Replacements in a nanobody against a DUF4258 domain-containing protein

The starting design is a nanobody (VHH) of 124 residues that has no reliably predicted way of sitting on its target, a DUF4258 domain-containing protein. All structures and binding outcomes here come from computation, and none from measurement.

Target sequence: MHFTGVKVFSATKAKEREELGDHVTRWLRSNADLEVVDRVVRQSSDNEFHCLTIVLFYRERGAA

Starting design: ELQLVESGGGLVQAGGSLTVSCAASGRISNLGFLGWSRQAPGKERELVAGILVGDLIFYADSVKGRFTISRDNAKNTLYLQMNSLKPEDTAMYYCAALYAGIEVLVGVGAIKYWGQGTQVTVSG

Predicted structure:
């Protein structure tokens, strides 16, 4: 799937994780001219943090 | 401010292999994006490969299966192993990074600062 850009949403605190979907929704509303061609949702942990990540791969609807 | 310095570029024959490296001035394990772009003469800069939060790796379709991105967090170094090189891969290769955040846009137009680049030239 061809994409021209990547938008990443990530959160490490419990409150931020709860609000992450709202960030995604607002971004999609503000960027209706973009086509999301793929998405990945990932939970990850390291020695310091637990993180929820949403990745949108997109291309411009009206662009070549 | 995180500083990035690319190295390892050079002249290679088609079908050959080359590894380019990117030395970072600080910790790379907690970045929101760490990756590579390239710019061929007369063309726009394009994303090649990247490592996102959670160790998610992506590749441009043009290099998938031939290039491998990796990093060494202990050495603060990013690598791009390029195999089966083609003349079309001739470009200046740039390292780029973005700090983690709630929202990060990974796009050539959104990244203001790049390393100086390392030239890869594929002949034949």
């Amino acid at each position: 799937m061809h994409f021209t850009g990547v938008k990443v949403f990530s959160a490490t605190k419990a409150k931020e994780r709860e609000e992450l979907g709202d960030h995604v929704t607002r971004w999609l509303r503000s960027n209706a001219d973009l086509e999301v061609v793929d998405r990945v949702v990932r939970q990850s942990s390291d020695n310091e943090f637990h993180c929820l990540t949403i990745v949108l791969f997109y291309r411009e609807r009206g662009a070549a | 401010e995180l500083q990035l310095v690319e190295s390892g570029g050079g002249l290679v024959q088609a079908g050959g292999s080359l590894t380019v490296s990117c030395a970072a001035s600080g910790r790379i394990s907690n970045l929101g994006f760490l990756g590579w772009s390239r710019q061929a003469p007369g063309k726009e800069r394009e994303l090649v490969a990247g490592i996102l939060v959670g160790d998610l790796i992506f590749y441009a379709d043009s290099v998938k299966g031939r290039f491998t991105i990796s990093r060494d967090n202990a050495k603060n170094t990013l690598y791009l192993q390029m195999n089966s090189l083609k003349p079309e891969d001739t470009a200046m290769y740039y390292c780029a990074a973005l700090y983690a955040g709630i929202e990060v846009l990974v796009g050539v137009g959104a990244i203001k600062y790049w390393g100086q680049g390392t030239q890869v030239t594929v002949s034949g």

Residues are numbered sequentially along each chain, not by an antibody scheme. Every replacement is in the binder, whose variable loops are CDR1, CDR2 and CDR3, and each is made on the best design so far and compared with it.

Problem. R27L exchanges a charged arginine in CDR1 for leucine. How does the design fare?

Solution. The replacement is predicted to be neutral, and the starting design stays. The binder has no dependable placement with either residue, so there are no contacts to interpret.

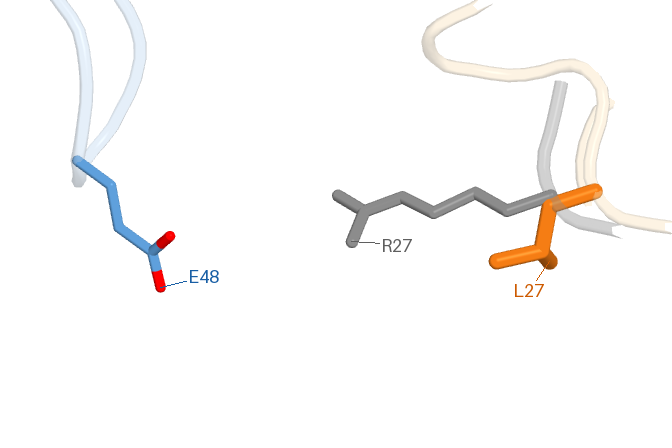
R27L is shown with target Glu48, with the old side chain gray, the new one orange and the target blue. Here and below, any dashes link polar atoms that lie close in one sampled model; some don't hold up in repeat predictions, and the text doesn't count them.

Problem. What happens when E103I puts isoleucine in place of a CDR3 glutamate?

Solution. Computed binding goes down, and Glu103 is kept. A charged, hydrogen-bonding group is removed, but neither design is placed with confidence, so contacts cannot explain the drop.

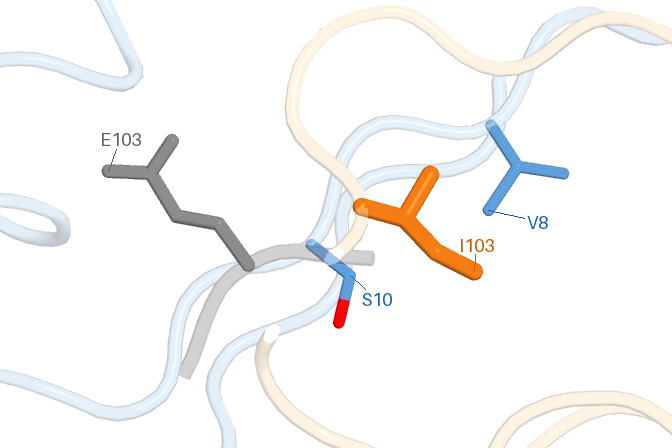
E103I is shown with target Val8 and Ser10, the old binder laid onto the new pose.

Problem. G54H gives a CDR2 glycine a histidine side chain. What is the effect?

Solution. The design is about level by the score and is not carried forward. Histidine can form hydrogen bonds, yet the binder's position remains as uncertain as before.

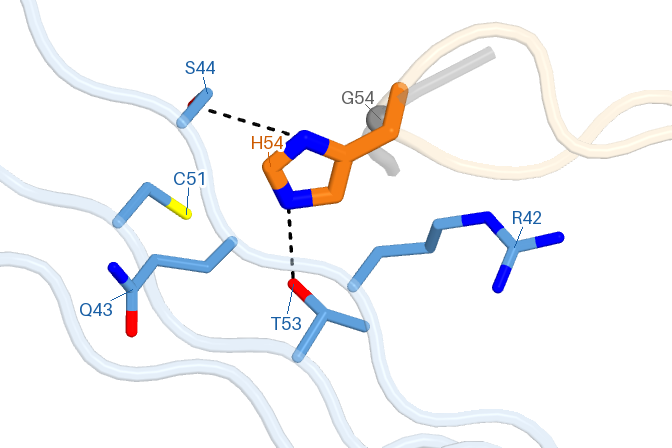
G54H appears with target Arg42, Ser44, Cys51 and Thr53.

Problem. How does G54N, with asparagine at the same CDR2 position, compare?

Solution. It is superior by the score and becomes the best design so far. The binder now takes a defined position. Its Asn54 hydrogen-bonds to target Arg42 through its own backbone, makes further hydrogen bonds to Ser44 and Thr53, and rests against Arg42, Cys51 and Thr53. A compact amide that both donates and accepts hydrogen bonds probably suits the hydroxyl groups on these target strands better than a histidine ring does.

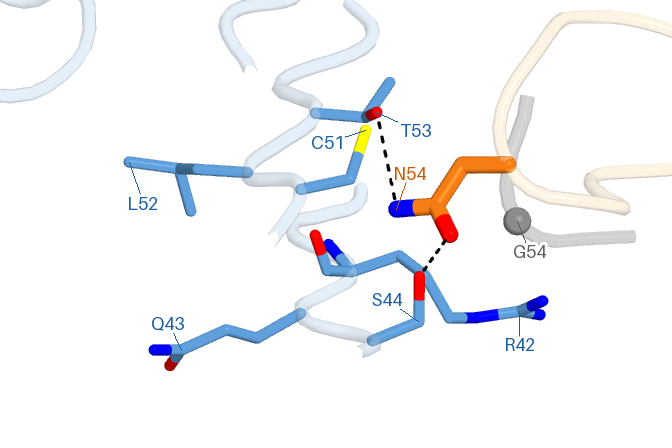
G54N is drawn among target Arg42, Ser44, Cys51 and Thr53.

Problem. L56E turns a CDR2 leucine into glutamate. What follows?

Solution. Computed binding goes down sharply, so Leu56 stays. The leucine lies against target Arg42 and Thr53, whereas the glutamate design cannot be placed reliably. Although an acid might seem a natural partner for arginine, this spot appears to favor nonpolar contact, perhaps with the arginine's hydrocarbon stem.

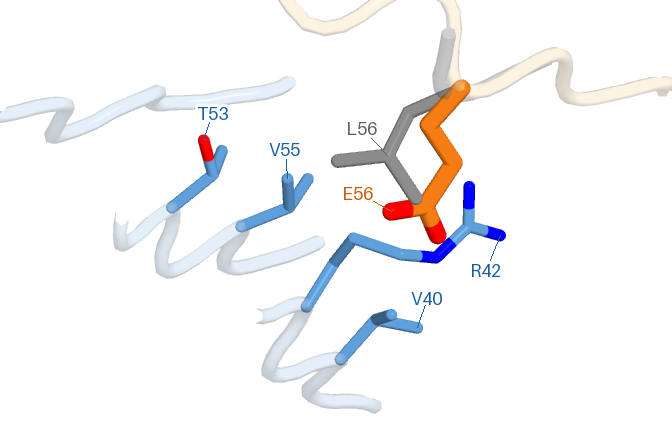
L56E is laid onto the earlier design's pose, with target Val40, Arg42, Thr53 and Val55.

Problem. What does I102A, which shortens a CDR3 isoleucine to alanine, do?

Solution. It is predicted to be strongly deleterious and is dropped. Binder Ile102 shares a backbone hydrogen bond with target Ser10 and touches His23 on a target helix, but with alanine no clear binding arrangement remains. Alanine could form the same backbone bond, so it may simply offer too little bulk or rigidity to steady the loop.

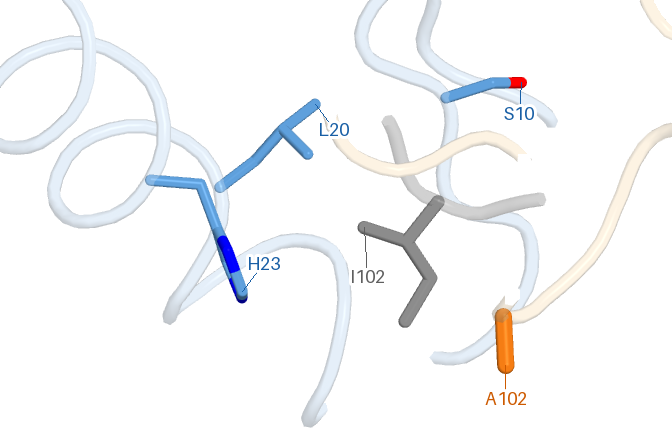
I102A is laid onto the earlier design's pose, with target Ser10, Leu20 and His23.

Problem. G107A adds a methyl group to a CDR3 glycine. How does the design respond?

Solution. Computed binding goes up greatly, and G107A joins G54N in the best design so far. The glycine only grazes target Tyr58, and the alanine brushes Thr4, Gly5 and Tyr58, while binder Glu103 loses its packing against target His23. These small shifts do not explain so large a gain. One possibility is that alanine, being less flexible, helps hold the loop in its bound shape.

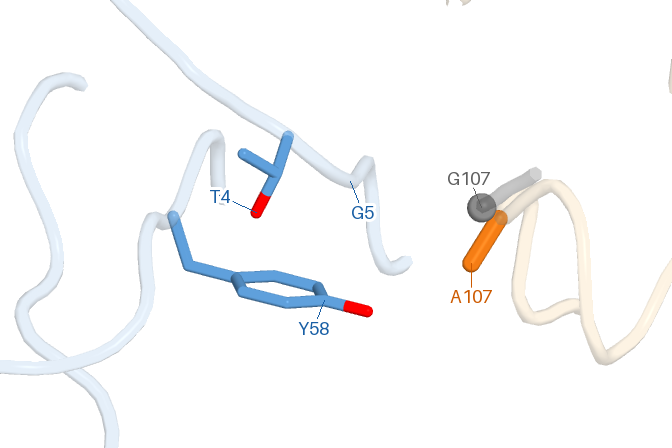
G107A is shown beside target Thr4, Gly5 and Tyr58.

Problem. What is the result of V53D, from valine to aspartate in CDR2?

Solution. The design is far inferior by the score, and valine is retained. Binder Val53 sits against target Thr53, and with aspartate the complex loses its defined arrangement. A likely reason is the cost of taking a charged group out of water to fill a place suited to a nonpolar one.

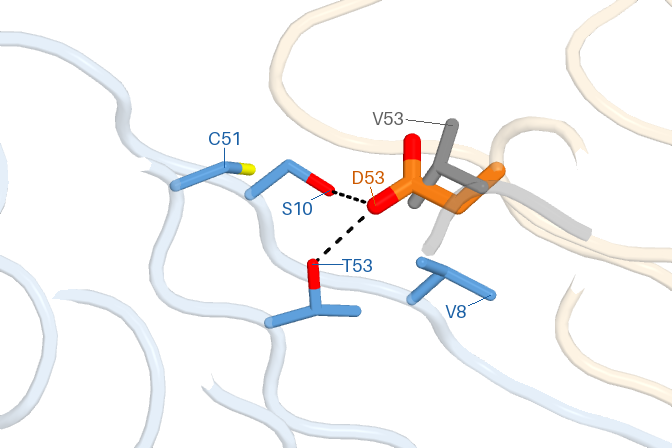
V53D appears with target Val8, Ser10, Cys51 and Thr53.

Problem. I28T swaps a CDR1 isoleucine for the smaller, polar threonine. What comes of it?

Solution. The replacement is predicted to be beneficial and is carried forward with G54N and G107A. Neither residue keeps a steady contact with the target, although binder Asn54 gains a hydrogen bond to the backbone of target Cys51. The effect may be indirect, since contacts at position 28 cannot account for it.

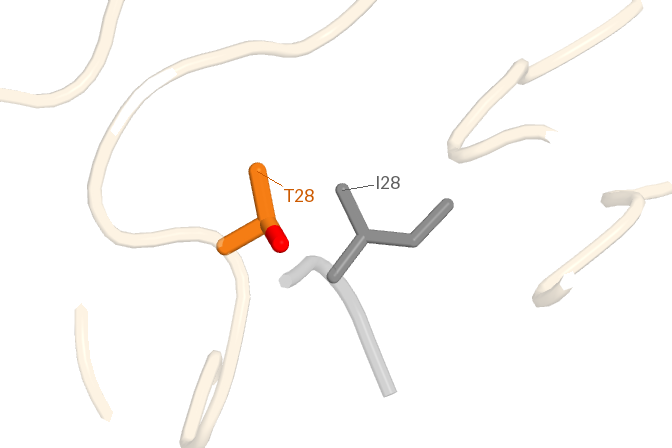
I28T is shown with no target residue near enough to draw.

Problem. How does the design do with I102M, which brings an unbranched methionine into CDR3?

Solution. Computed binding is essentially unchanged, so Ile102 stays. Methionine preserves both the backbone hydrogen bond with target Ser10 and the packing against Glu16 and His23. A nonpolar side chain of similar volume seems able to do the same job.

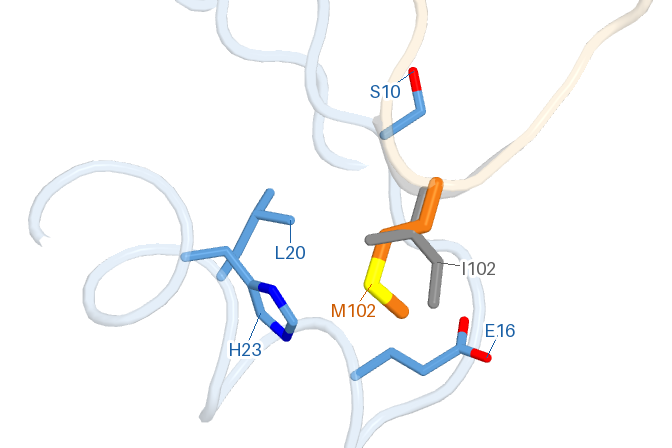
I102M is drawn with target Ser10, Glu16, Leu20 and His23.

Problem. I102W puts tryptophan at that CDR3 position. What is the outcome?

Solution. It is predicted to be highly deleterious and is not kept. Tryptophan retains the contacts with target Ser10, Glu16 and His23 and also reaches Leu20. However, binder Asn54 loses both its hydrogen bond and its packing with target Cys51. The large ring may shift the binder enough to disturb CDR2, so extra contact in one loop can carry a price in another.

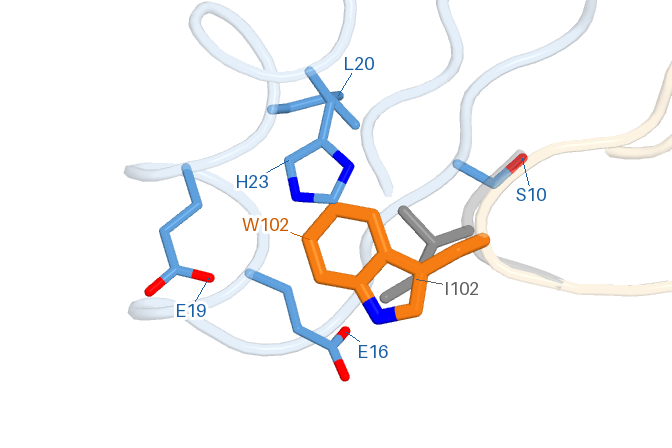
I102W appears with target Ser10, Glu16, Glu19, Leu20 and His23.

Problem. What happens when L105N changes a CDR3 leucine to asparagine?

Solution. The two designs are comparable by the score, and Leu105 remains. Leucine leans on target Lys7 and Tyr58, while asparagine keeps the Lys7 contact and hydrogen-bonds to Tyr58 instead. Elsewhere, binder Asn54 and Asp61 lose hydrogen bonds to the backbones of target Cys51 and His2, respectively. The gain and the losses may roughly cancel.

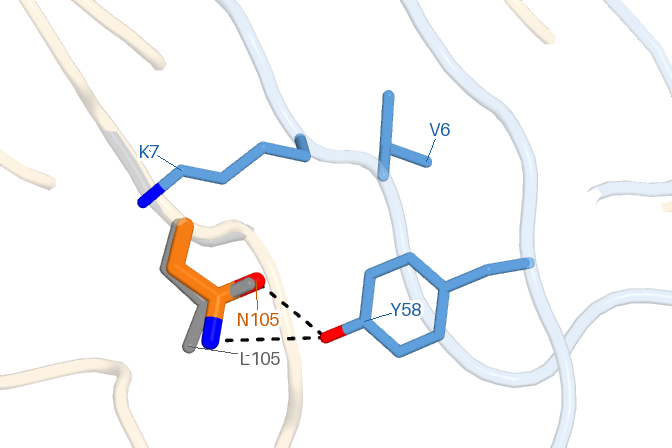
L105N is shown with target Val6, Lys7 and Tyr58.

Problem. L52W replaces a CDR2 leucine with tryptophan. How does that turn out?

Solution. Computed binding goes down steeply, and the replacement is discarded. Binder Leu52 nestles against target Val8 and Val55, but the tryptophan design finds no dependable position. Both side chains are hydrophobic, which suggests that the ring is too bulky for this patch of the target's strands.

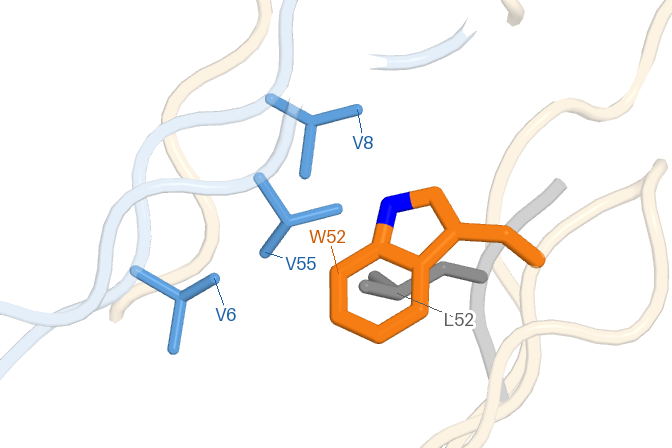
L52W is drawn beside target Val6, Val8 and Val55.

Problem. What is the effect of I102P, which introduces proline into CDR3?

Solution. It is predicted to be neutral, and isoleucine stays. The backbone hydrogen bond with target Ser10 survives, but the packing against Glu16 and His23 disappears, as does the hydrogen bond from binder Glu103 to target His23. The contacts alone do not explain this tolerance. Proline's rigid ring may compensate by steadying the loop in a way alanine cannot.

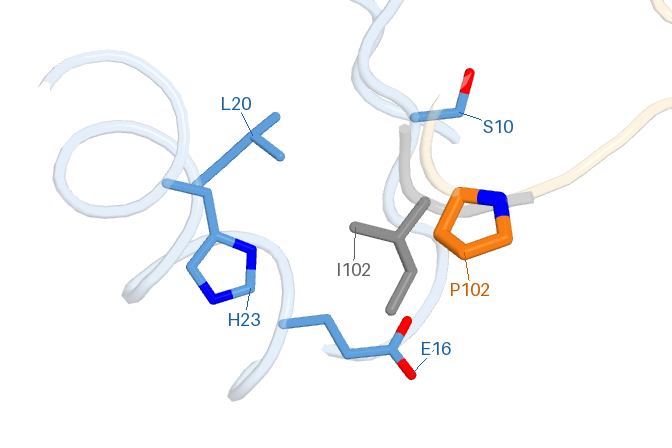
I102P appears with target Ser10, Glu16, Leu20 and His23.

Problem. L56I exchanges a CDR2 leucine for its isomer, isoleucine. How does it compare?

Solution. Computed binding holds about steady, leaving the best design so far unchanged. Isoleucine still meets target Arg42 and Thr53 and also touches Val55. The added contact brings no evident benefit, perhaps because leucine already covers this surface adequately.

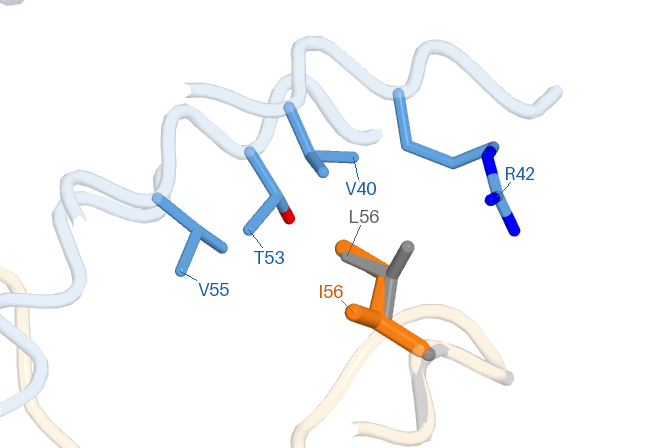
L56I is shown with target Val40, Arg42, Thr53 and Val55.

Problem. What does L56V, with the shorter valine at that CDR2 position, do?

Solution. The design is roughly equal by the score, so Leu56 is kept. Valine stays against target Arg42 and trades Thr53 for Val40. Taken with the isoleucine and glutamate designs, this suggests that nonpolar character matters more here than exact shape.

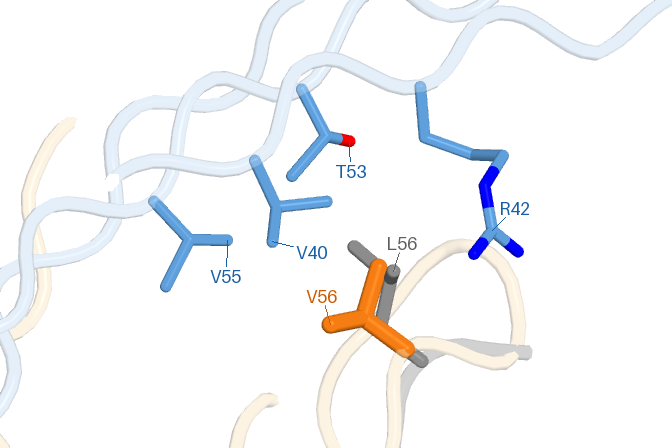
L56V is drawn with target Val40, Arg42, Thr53 and Val55.

Problem. N54Y replaces the CDR2 asparagine with tyrosine. How does the design fare?

Solution. It is inferior by the score, and Asn54 stays. The asparagine's hydrogen bonds to target Arg42, Ser44, Cys51 and Thr53 give way to packing against Cys51 alone, and binder Ile102 loses its contact with target His23. Tyrosine's hydroxyl probably lies too far out, on too large a ring, to reproduce that network.

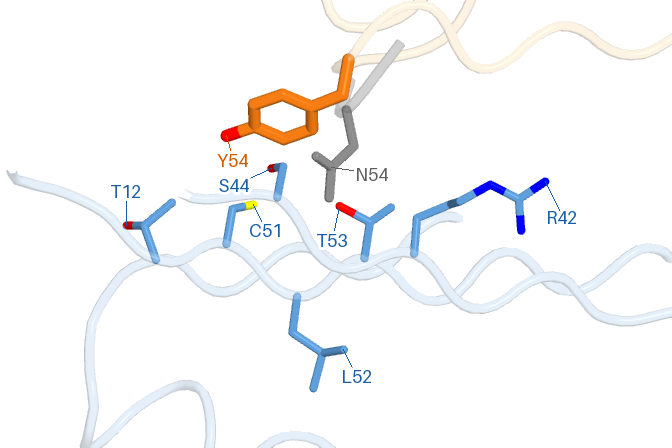
N54Y appears with target Thr12, Arg42, Ser44, Cys51 and Thr53.

The best design overall carries I28T, G54N and G107A. It is far superior to the starting design by the score, and its interface is predicted with confidence.

Final design: ELQLVESGGGLVQAGGSLTVSCAASGRTSNLGFLGWSRQAPGKERELVAGILVNDLIFYADSVKGRFTISRDNAKNTLYLQMNSLKPEDTAMYYCAALYAGIEVLVAVGAIKYWGQGTQVTVSG

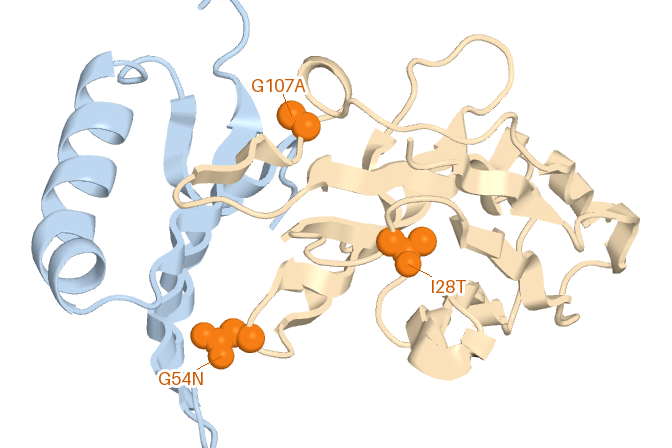
The whole final complex is shown with the target pale blue, the binder pale orange and the side chains that differ from the start as orange spheres.

The predictions favor a binder that engages this target's strands through CDR2 and CDR3. In CDR3, the backbones of binder Ile102, Val104 and Val106 pair with those of target Ser10, Val8 and Val6, much like an added strand. Position 102 accepts isoleucine, methionine or proline, all nonpolar and of moderate size. Glutamate is favored over isoleucine at 103, plausibly because it forms a salt bridge with target Lys7 and a hydrogen bond with His23 in the final complex. Position 105 takes leucine or asparagine. Alanine is favored over glycine at 107, as is threonine over isoleucine at 28 in CDR1, though both make little or no direct contact.

In CDR2, the predictions favor asparagine at 54 for its hydrogen bonds, surrounded by modest aliphatic side chains: leucine at 52, valine at 53, and leucine, isoleucine or valine at 56. Binder Phe58 lies against target Phe3, Val6 and Phe57, and the binder's framework Asp61 hydrogen-bonds to the backbone of target Met1 and His2, although no replacement tests either position. The choices predicted to weaken binding most are an acidic side chain at 53 or 56, tryptophan at 52 or 102, and alanine at 102, while tyrosine at 54 carries a smaller predicted cost.